Biochemist: How does a nanobody grip a site that offers mostly small side chains, exposed backbone and scattered charges? The target is a pyridoxamine 5'-phosphate oxidase N-terminal domain-containing protein from Actinomycetota.

The target sequence is: MGLGDEKYVLLTTFKRDGTPVATPVWSVALGEREIGFWTSSGSGKAKRLAHTERVTVQPCDARGRTKSGSEPVEATARLVEGAELETIRQAVVTKYGFMTKVTKALGTLGGIVKRKRIPYGDRGVVVTLPE

The starting nanobody, numbered sequentially rather than by an antibody scheme, is: QVQLQESGGGLVQPGGSLRLSCIASGRSVDDFDPGWFRQVPGKERTFVSGIFIGYNLLYYVNSVKGRFTISRDRAKNTVYLQMNSLKPEDTAVYYCAAQDEYGEYKYWGQGTQVTVSS

Predicted structure:
Amino acid sequence: MGLGDEKYVLLTTFKRDGTPVATPVWSVALGEREIGFWTSSGSGKAKRLAHTERVTVQPCDARGRTKSGSEPVEATARLVEGAELETIRQAVVTKYGFMTKVTKALGTLGGIVKRKRIPYGDRGVVVTLPE
Amino acid sequence: QVQLQESGGGLVQPGGSLRLSCIASGRSVDDFDPGWFRQVPGKERTFVSGIFIGYNLLYYVNSVKGRFTISRDRAKNTVYLQMNSLKPEDTAVYYCAAQDEYGEYKYWGQGTQVTVSS
């Protein structure tokens, strides 16, 4: 079972000083060694990817708890938009269905409360796994 | 609030070992995510290792993976960094740090010098 088949993946992005920041994300298969998910262009992970492509990924539960015996897999990630983003959106809606509507509603409300209009899911992330 | 105090640094030959200790007060070591950073004079402080309790995750920068081990001792309220197979490039001041509730390393110790030299 590949990482694209997992319900959640713990994605780690890195600050400039090397500090890891781990967040659980949805995961969809995009190709032989590629997985994807969507994010906000205003997210911390999108900001960190602007200065380094390096990430790690590993299976986790909805709270980010890693599976026993799993190890982080070194990978690279890039932000995408346009056609690639729409491919990811379609796959995410297909895989997660109703939850996409729930998370969109919650994300919109959170953005308004912080007095900031933040687009929900306006960027895709393509993670390329090693061979 | 948590207060951190490192100890255990020193001079060691290449291939040797040291164990750094970081005694915490004000908060249990089970209630914050600890990390170790290091700083070479004239360079930025960089991440070495951390524990992310909520994710059940131990993390190591690639240059120390397999050689360094981070751990906690609840009875002594202490975080450790066991450093084996030390190399001259491990020479640095090592800092213990703790994350705040927002996930930022906000609380820092004073540092302990590790020198690896023949």

Structural biologist: Every structure and binding outcome here is a prediction, with no measurement behind it. Initially, the binder's framework Phe47 lies against target residues Asp17 to Pro20. In CDR2, Phe52 and Tyr59 meet target Pro20, while Tyr55 and Asn56 hydrogen-bond to the target loop at Thr66. In CDR3, Glu104 pairs with target Lys15, and Tyr105 rests against target Thr19.

Biochemist: Does L57V raise, lower or preserve binding to the target?

Structural biologist: It raises predicted binding, and this mutant becomes the parent. In CDR2, Leu57 only grazes target Leu10, Gln58 and Pro72, whereas the shorter, branched valine settles against target Thr66. Binder Phe52 gains contact with target Ala22, and binder Tyr59 gains a hydrogen bond to target Thr12 while leaving Phe14 and Pro72. Valine may let the whole loop sit better.

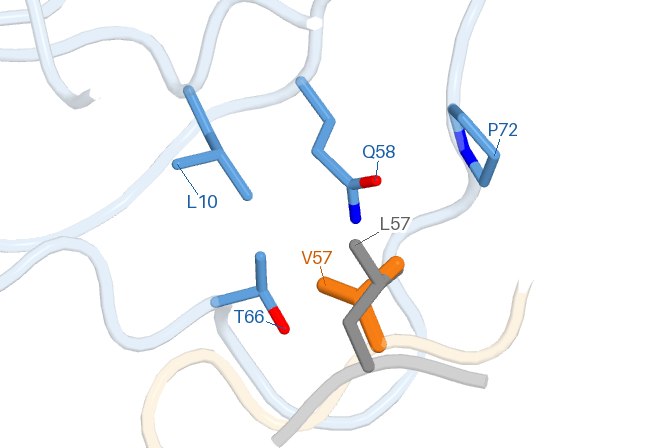
L57V is shown with the old side chain gray, the new one orange, and target Leu10, Gln58, Thr66 and Pro72 blue. The close-ups each come from a single predicted structure, whose polar contacts are dashed; a bond that most other predictions lack is treated as absent in the text.

Biochemist: Does F52Y strengthen binding?

Structural biologist: Yes, it strengthens modelled binding and is carried forward. The ring still lies against target Pro20 and Ala22, and now there is a hydrogen bond to the Pro20 backbone. The added hydroxyl probably satisfies an exposed carbonyl at no cost in packing.

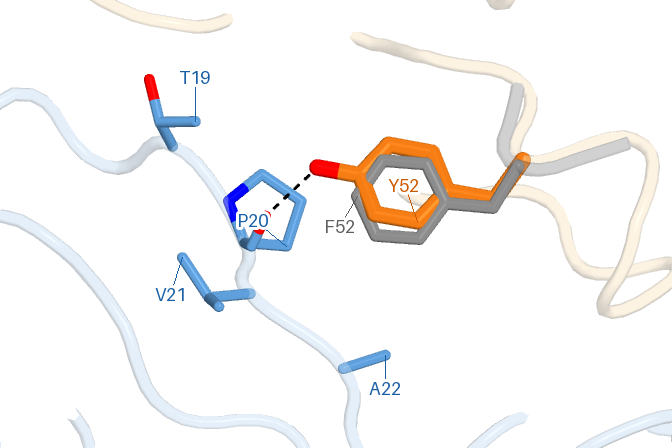
F52Y is shown beside target Thr19, Pro20, Val21 and Ala22.

Biochemist: Is binding diminished in the Y52N+Y55R mutant?

Structural biologist: Yes, predicted binding is greatly diminished, so the parent stays. The mutations remove one CDR2 ring from target Pro20 and another from target Leu10, Ala22, Arg63 and Gly64. No reliable pose emerges. Asparagine may be too short, and arginine may be unwelcome near the target's own arginines, but their effects cannot be separated.

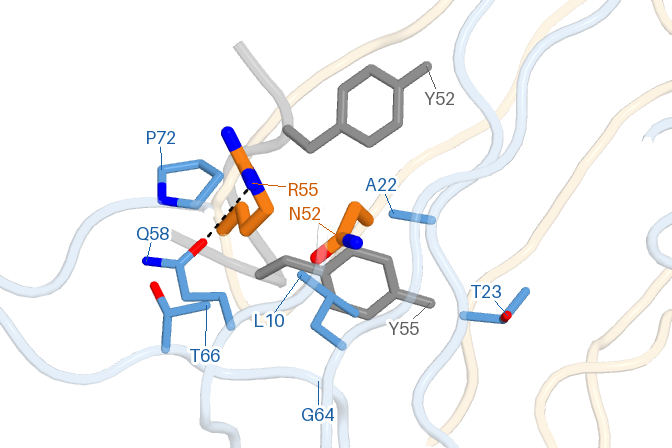
Y52N+Y55R is shown with target residues including Leu10, Ala22, Gly64 and Thr66.

Biochemist: Does the Y55H+Q99K mutant hold on to the target more tightly?

Structural biologist: Seemingly yes, far more tightly in the prediction, and it becomes the parent. Binder His55 keeps the contacts with target Leu10, Ala22, Gly64 and Thr66, but its side chain hydrogen-bonds to the backbone of Gly64 instead of Ala22. Binder Ile53 and Asn56 now engage target Arg65, although binder Tyr52 leaves target Ala22. The smaller ring may bring CDR2 closer to the target loop. Binder position 99, in CDR3, makes no lasting contact before or after, but neither mutation is tested alone, so the credit belongs to the pair.

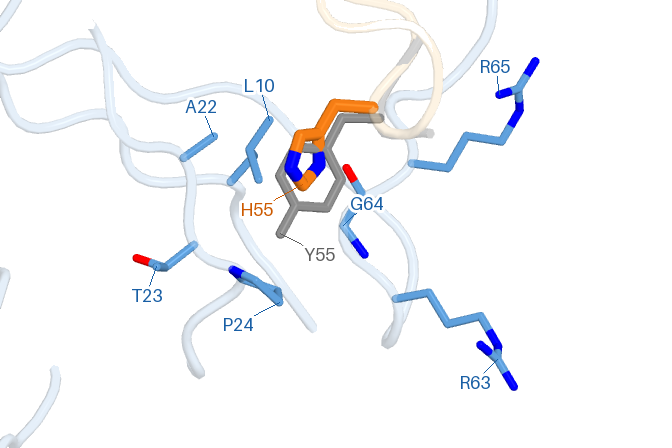
Y55H is shown with target residues including Leu10, Ala22, Gly64 and Arg65.

Biochemist: Is binding preserved, improved or reduced following Y52M?

Structural biologist: Reduced, by prediction, so the parent keeps Tyr52. Methionine touches target Pro20, Val21 and Ala22 but cannot donate the hydrogen bond to Pro20. Binder Ile53 and Asn56 also lose target Arg65. Broader nonpolar contact apparently cannot replace a ring bearing a well-placed hydroxyl.

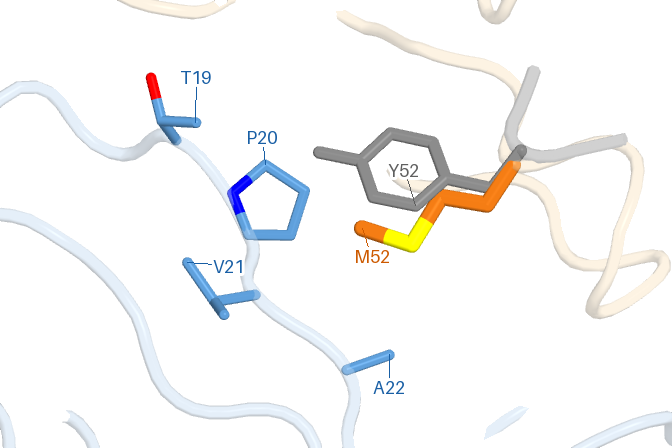
Y52M is shown beside target Thr19, Pro20, Val21 and Ala22.

Biochemist: Does Y59I raise, lower or preserve binding?

Structural biologist: It sharply lowers computed binding and is dropped. The parent's Tyr59 lies against target Thr12 and Pro20 and hydrogen-bonds to Thr12. Isoleucine has neither the reach nor the hydroxyl, a plausible cause, though the mutant cannot be placed on the target with confidence.

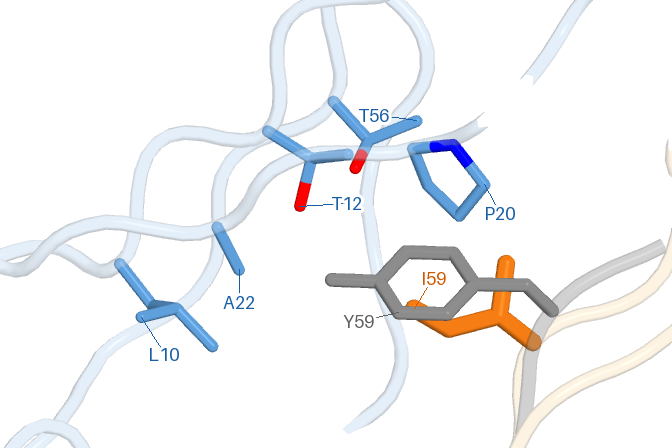
Y59I is shown with target Leu10, Thr12, Pro20, Ala22 and Thr56.

Biochemist: Does Y52T strengthen binding?

Structural biologist: No, predicted binding gets much weaker, and the parent stands. Threonine has a hydroxyl, but presumably holds it too near its own backbone to reach target Pro20 as tyrosine does. It makes no persistent contact, and the losses spread: binder Ile53 and Asn56 release target Arg65, and binder Val57 releases target Thr66.

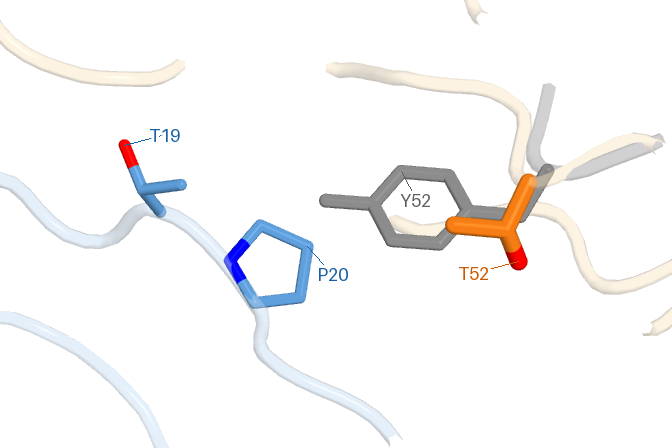
Y52T is shown with target Thr19 and Pro20.

Biochemist: Is binding diminished in the Y59K+Y105R mutant?

Structural biologist: Yes, it is expected to be severely diminished, and neither mutation is kept. The parent's tyrosines cover target Thr12, Pro20 and Thr19. Flexible, positively charged side chains probably suit these small neutral residues less well than flat rings do. There is no dependable pose, however, and this pair cannot tell us how much binder Tyr105 matters alone.

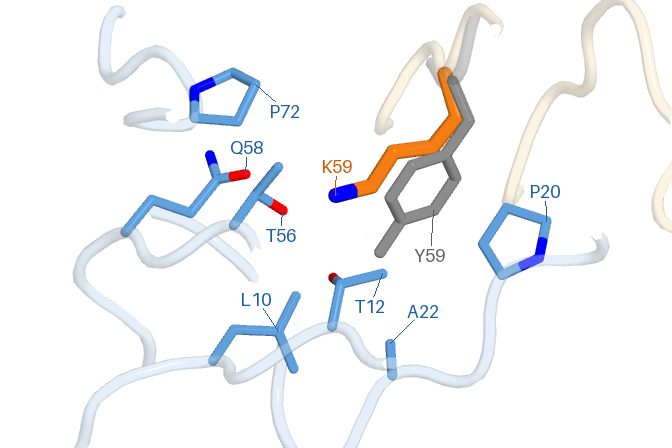
Y59K is overlaid on the parent's pose, with target residues including Thr12, Pro20 and Thr56.

Biochemist: Does the E104Y mutant hold on more tightly?

Structural biologist: Seemingly not; its modelled grip loosens greatly, so the parent is retained. Glu104 in CDR3 forms a salt bridge with target Lys15, which neutral tyrosine cannot reproduce. The mutant finds no convincing placement, suggesting that this charge pair helps anchor the nanobody.

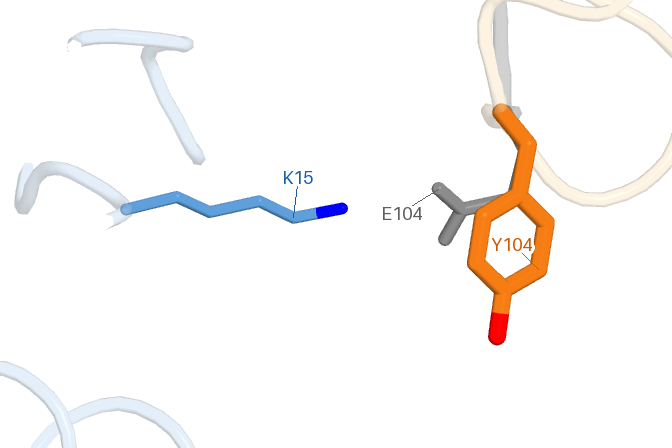
E104Y is overlaid on the parent's pose beside target Lys15.

Biochemist: Is binding preserved, improved or reduced following G54R?

Structural biologist: Roughly preserved in the prediction, which leaves the parent in place. Glycine and arginine at this CDR2 position both merely brush target Arg65. The hydrogen bond from the binder's Ile53 backbone to that arginine disappears, so it seems dispensable by itself.

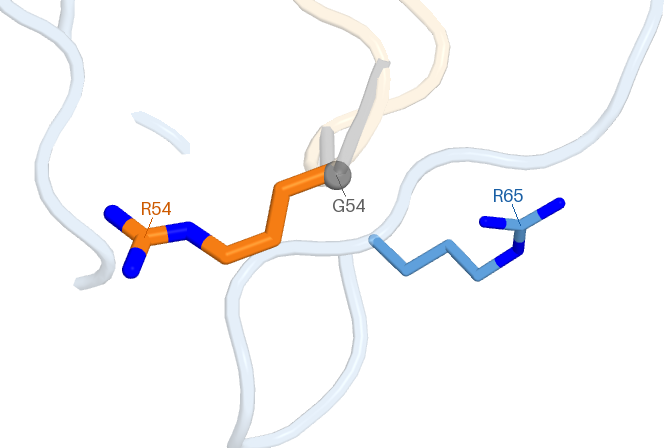
The binder's G54R is shown beside target Arg65.

Biochemist: Does I53E raise, lower or preserve binding?

Structural biologist: It preserves computed binding, more or less, and is not adopted. Both residues hydrogen-bond to target Arg65 through their backbone, which may explain why the side chain matters little. The new carboxylate forms no salt bridge with the target.

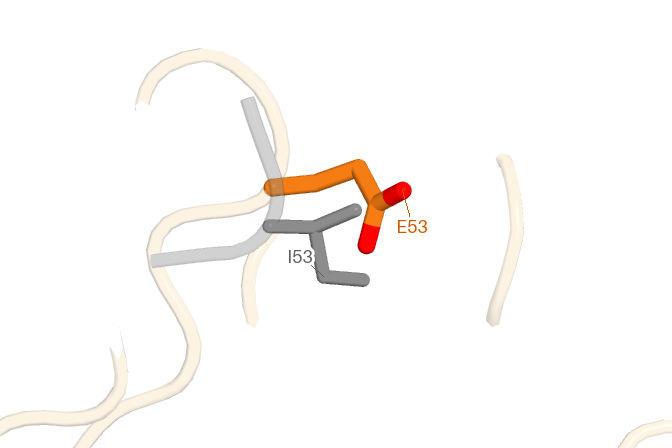
I53E is shown with no target residue close enough to be drawn.

Biochemist: Does N56W strengthen binding?

Structural biologist: No, modelled binding gets far weaker, so the parent keeps Asn56. Tryptophan retains both the packing against target Arg65 and the backbone hydrogen bond to target Thr66. However, binder Ile53 loses its bond to target Arg65, and binder His55 leaves target Ala22. The bulky indole may displace its neighbours, though these modest changes do not fully explain so large a drop.

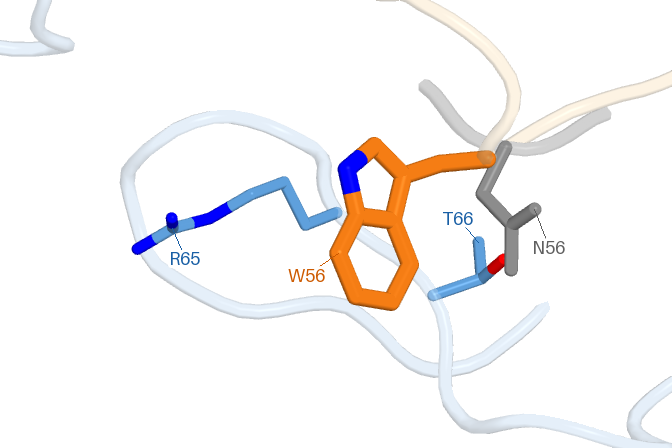
N56W is shown beside target Arg65 and Thr66.

Biochemist: Is binding diminished in the I53D+V57S mutant?

Structural biologist: Yes, predicted binding is diminished, and the parent stays. Binder Ser57 hydrogen-bonds to target Thr66 where valine packs, and binder Asp53 only skims target Arg65, without the backbone bond. Binder His55 gains a bond to the backbone of target Ala22. New hydrogen bonds may not repay lost packing and the cost of shedding water, but either mutation could be responsible.

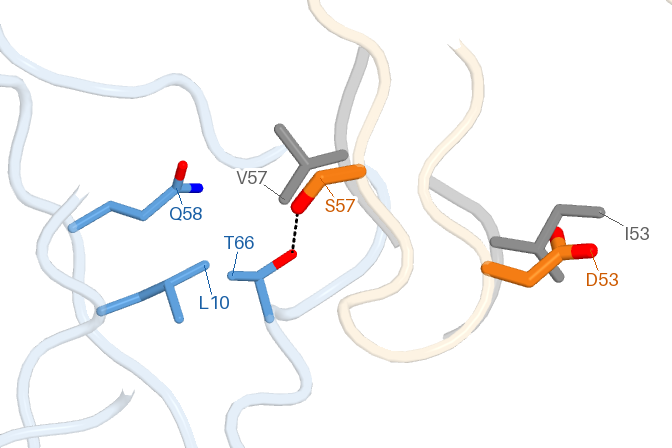
I53D+V57S is shown with target Leu10, Gln58 and Thr66.

Biochemist: Does the G54N+Y59L mutant hold on more tightly?

Structural biologist: Seemingly not; its predicted grip is far looser, and it is set aside. No trustworthy pose emerges. The parent's Gly54 hardly meets the target and tolerates arginine, whereas leucine cannot supply Tyr59's ring or hydrogen bond at target Thr12. Given Y59I, I suspect Y59L, although this mutant does not isolate it.

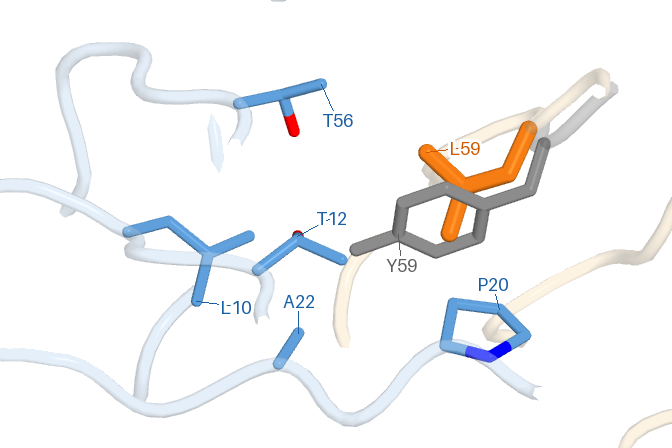
Y59L is shown with target Leu10, Thr12, Pro20, Ala22 and Thr56.

Biochemist: Is binding preserved, improved or reduced following Y52I?

Structural biologist: Greatly reduced, as computed, so the parent is unchanged. Isoleucine loses tyrosine's hydrogen bond and scarcely reaches target Pro20 and Ala22, while binder Ile53 and Asn56 lose target Arg65. Like threonine, it is short and branches near the backbone, which may be why both cost more than methionine.

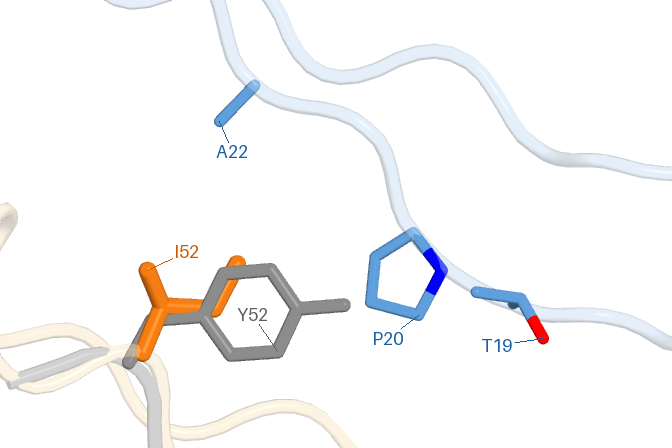
Y52I is shown with target Thr19, Pro20 and Ala22.

Biochemist: Which design is best overall?

Structural biologist: The one carrying F52Y+Y55H+L57V+Q99K. It is predicted to bind far better than the starting nanobody, with moderate confidence in its modelled interface.

Its sequence is: QVQLQESGGGLVQPGGSLRLSCIASGRSVDDFDPGWFRQVPGKERTFVSGIYIGHNVLYYVNSVKGRFTISRDRAKNTVYLQMNSLKPEDTAVYYCAAKDEYGEYKYWGQGTQVTVSS

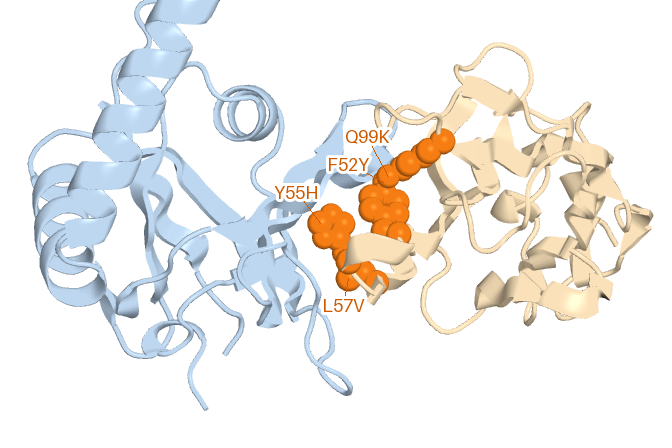
The final complex is shown with the target pale blue, the binder pale orange and the side chains that differ from the start as orange spheres.

Biochemist: So what does this target want from a binder?

Structural biologist: The predictions favor binder tyrosines at 52 and 59, both against target Pro20, with hydrogen bonds to its backbone and to target Thr12, respectively. Along the target loop from Gly64 to Thr66, they favor modestly sized binder residues: Asn56, Val57 and His55, the last introduced only alongside Lys99. They also favor binder Glu104 opposite target Lys15.

Binder Phe47 and Tyr105 cover the stretch around target Thr19. Framework Asn62 hydrogen-bonds to target Arg54, and framework Lys65 pairs with target Glu74 despite lying near that same arginine. None of these four is tested alone.

Binder positions 53 and 54 look more tolerant, though neither single mutation there brings a gain. The predictions argue against replacing the binder's Tyr52 or Tyr59 with nonaromatic residues, putting a bulky ring at 56, or giving up the negative charge at 104.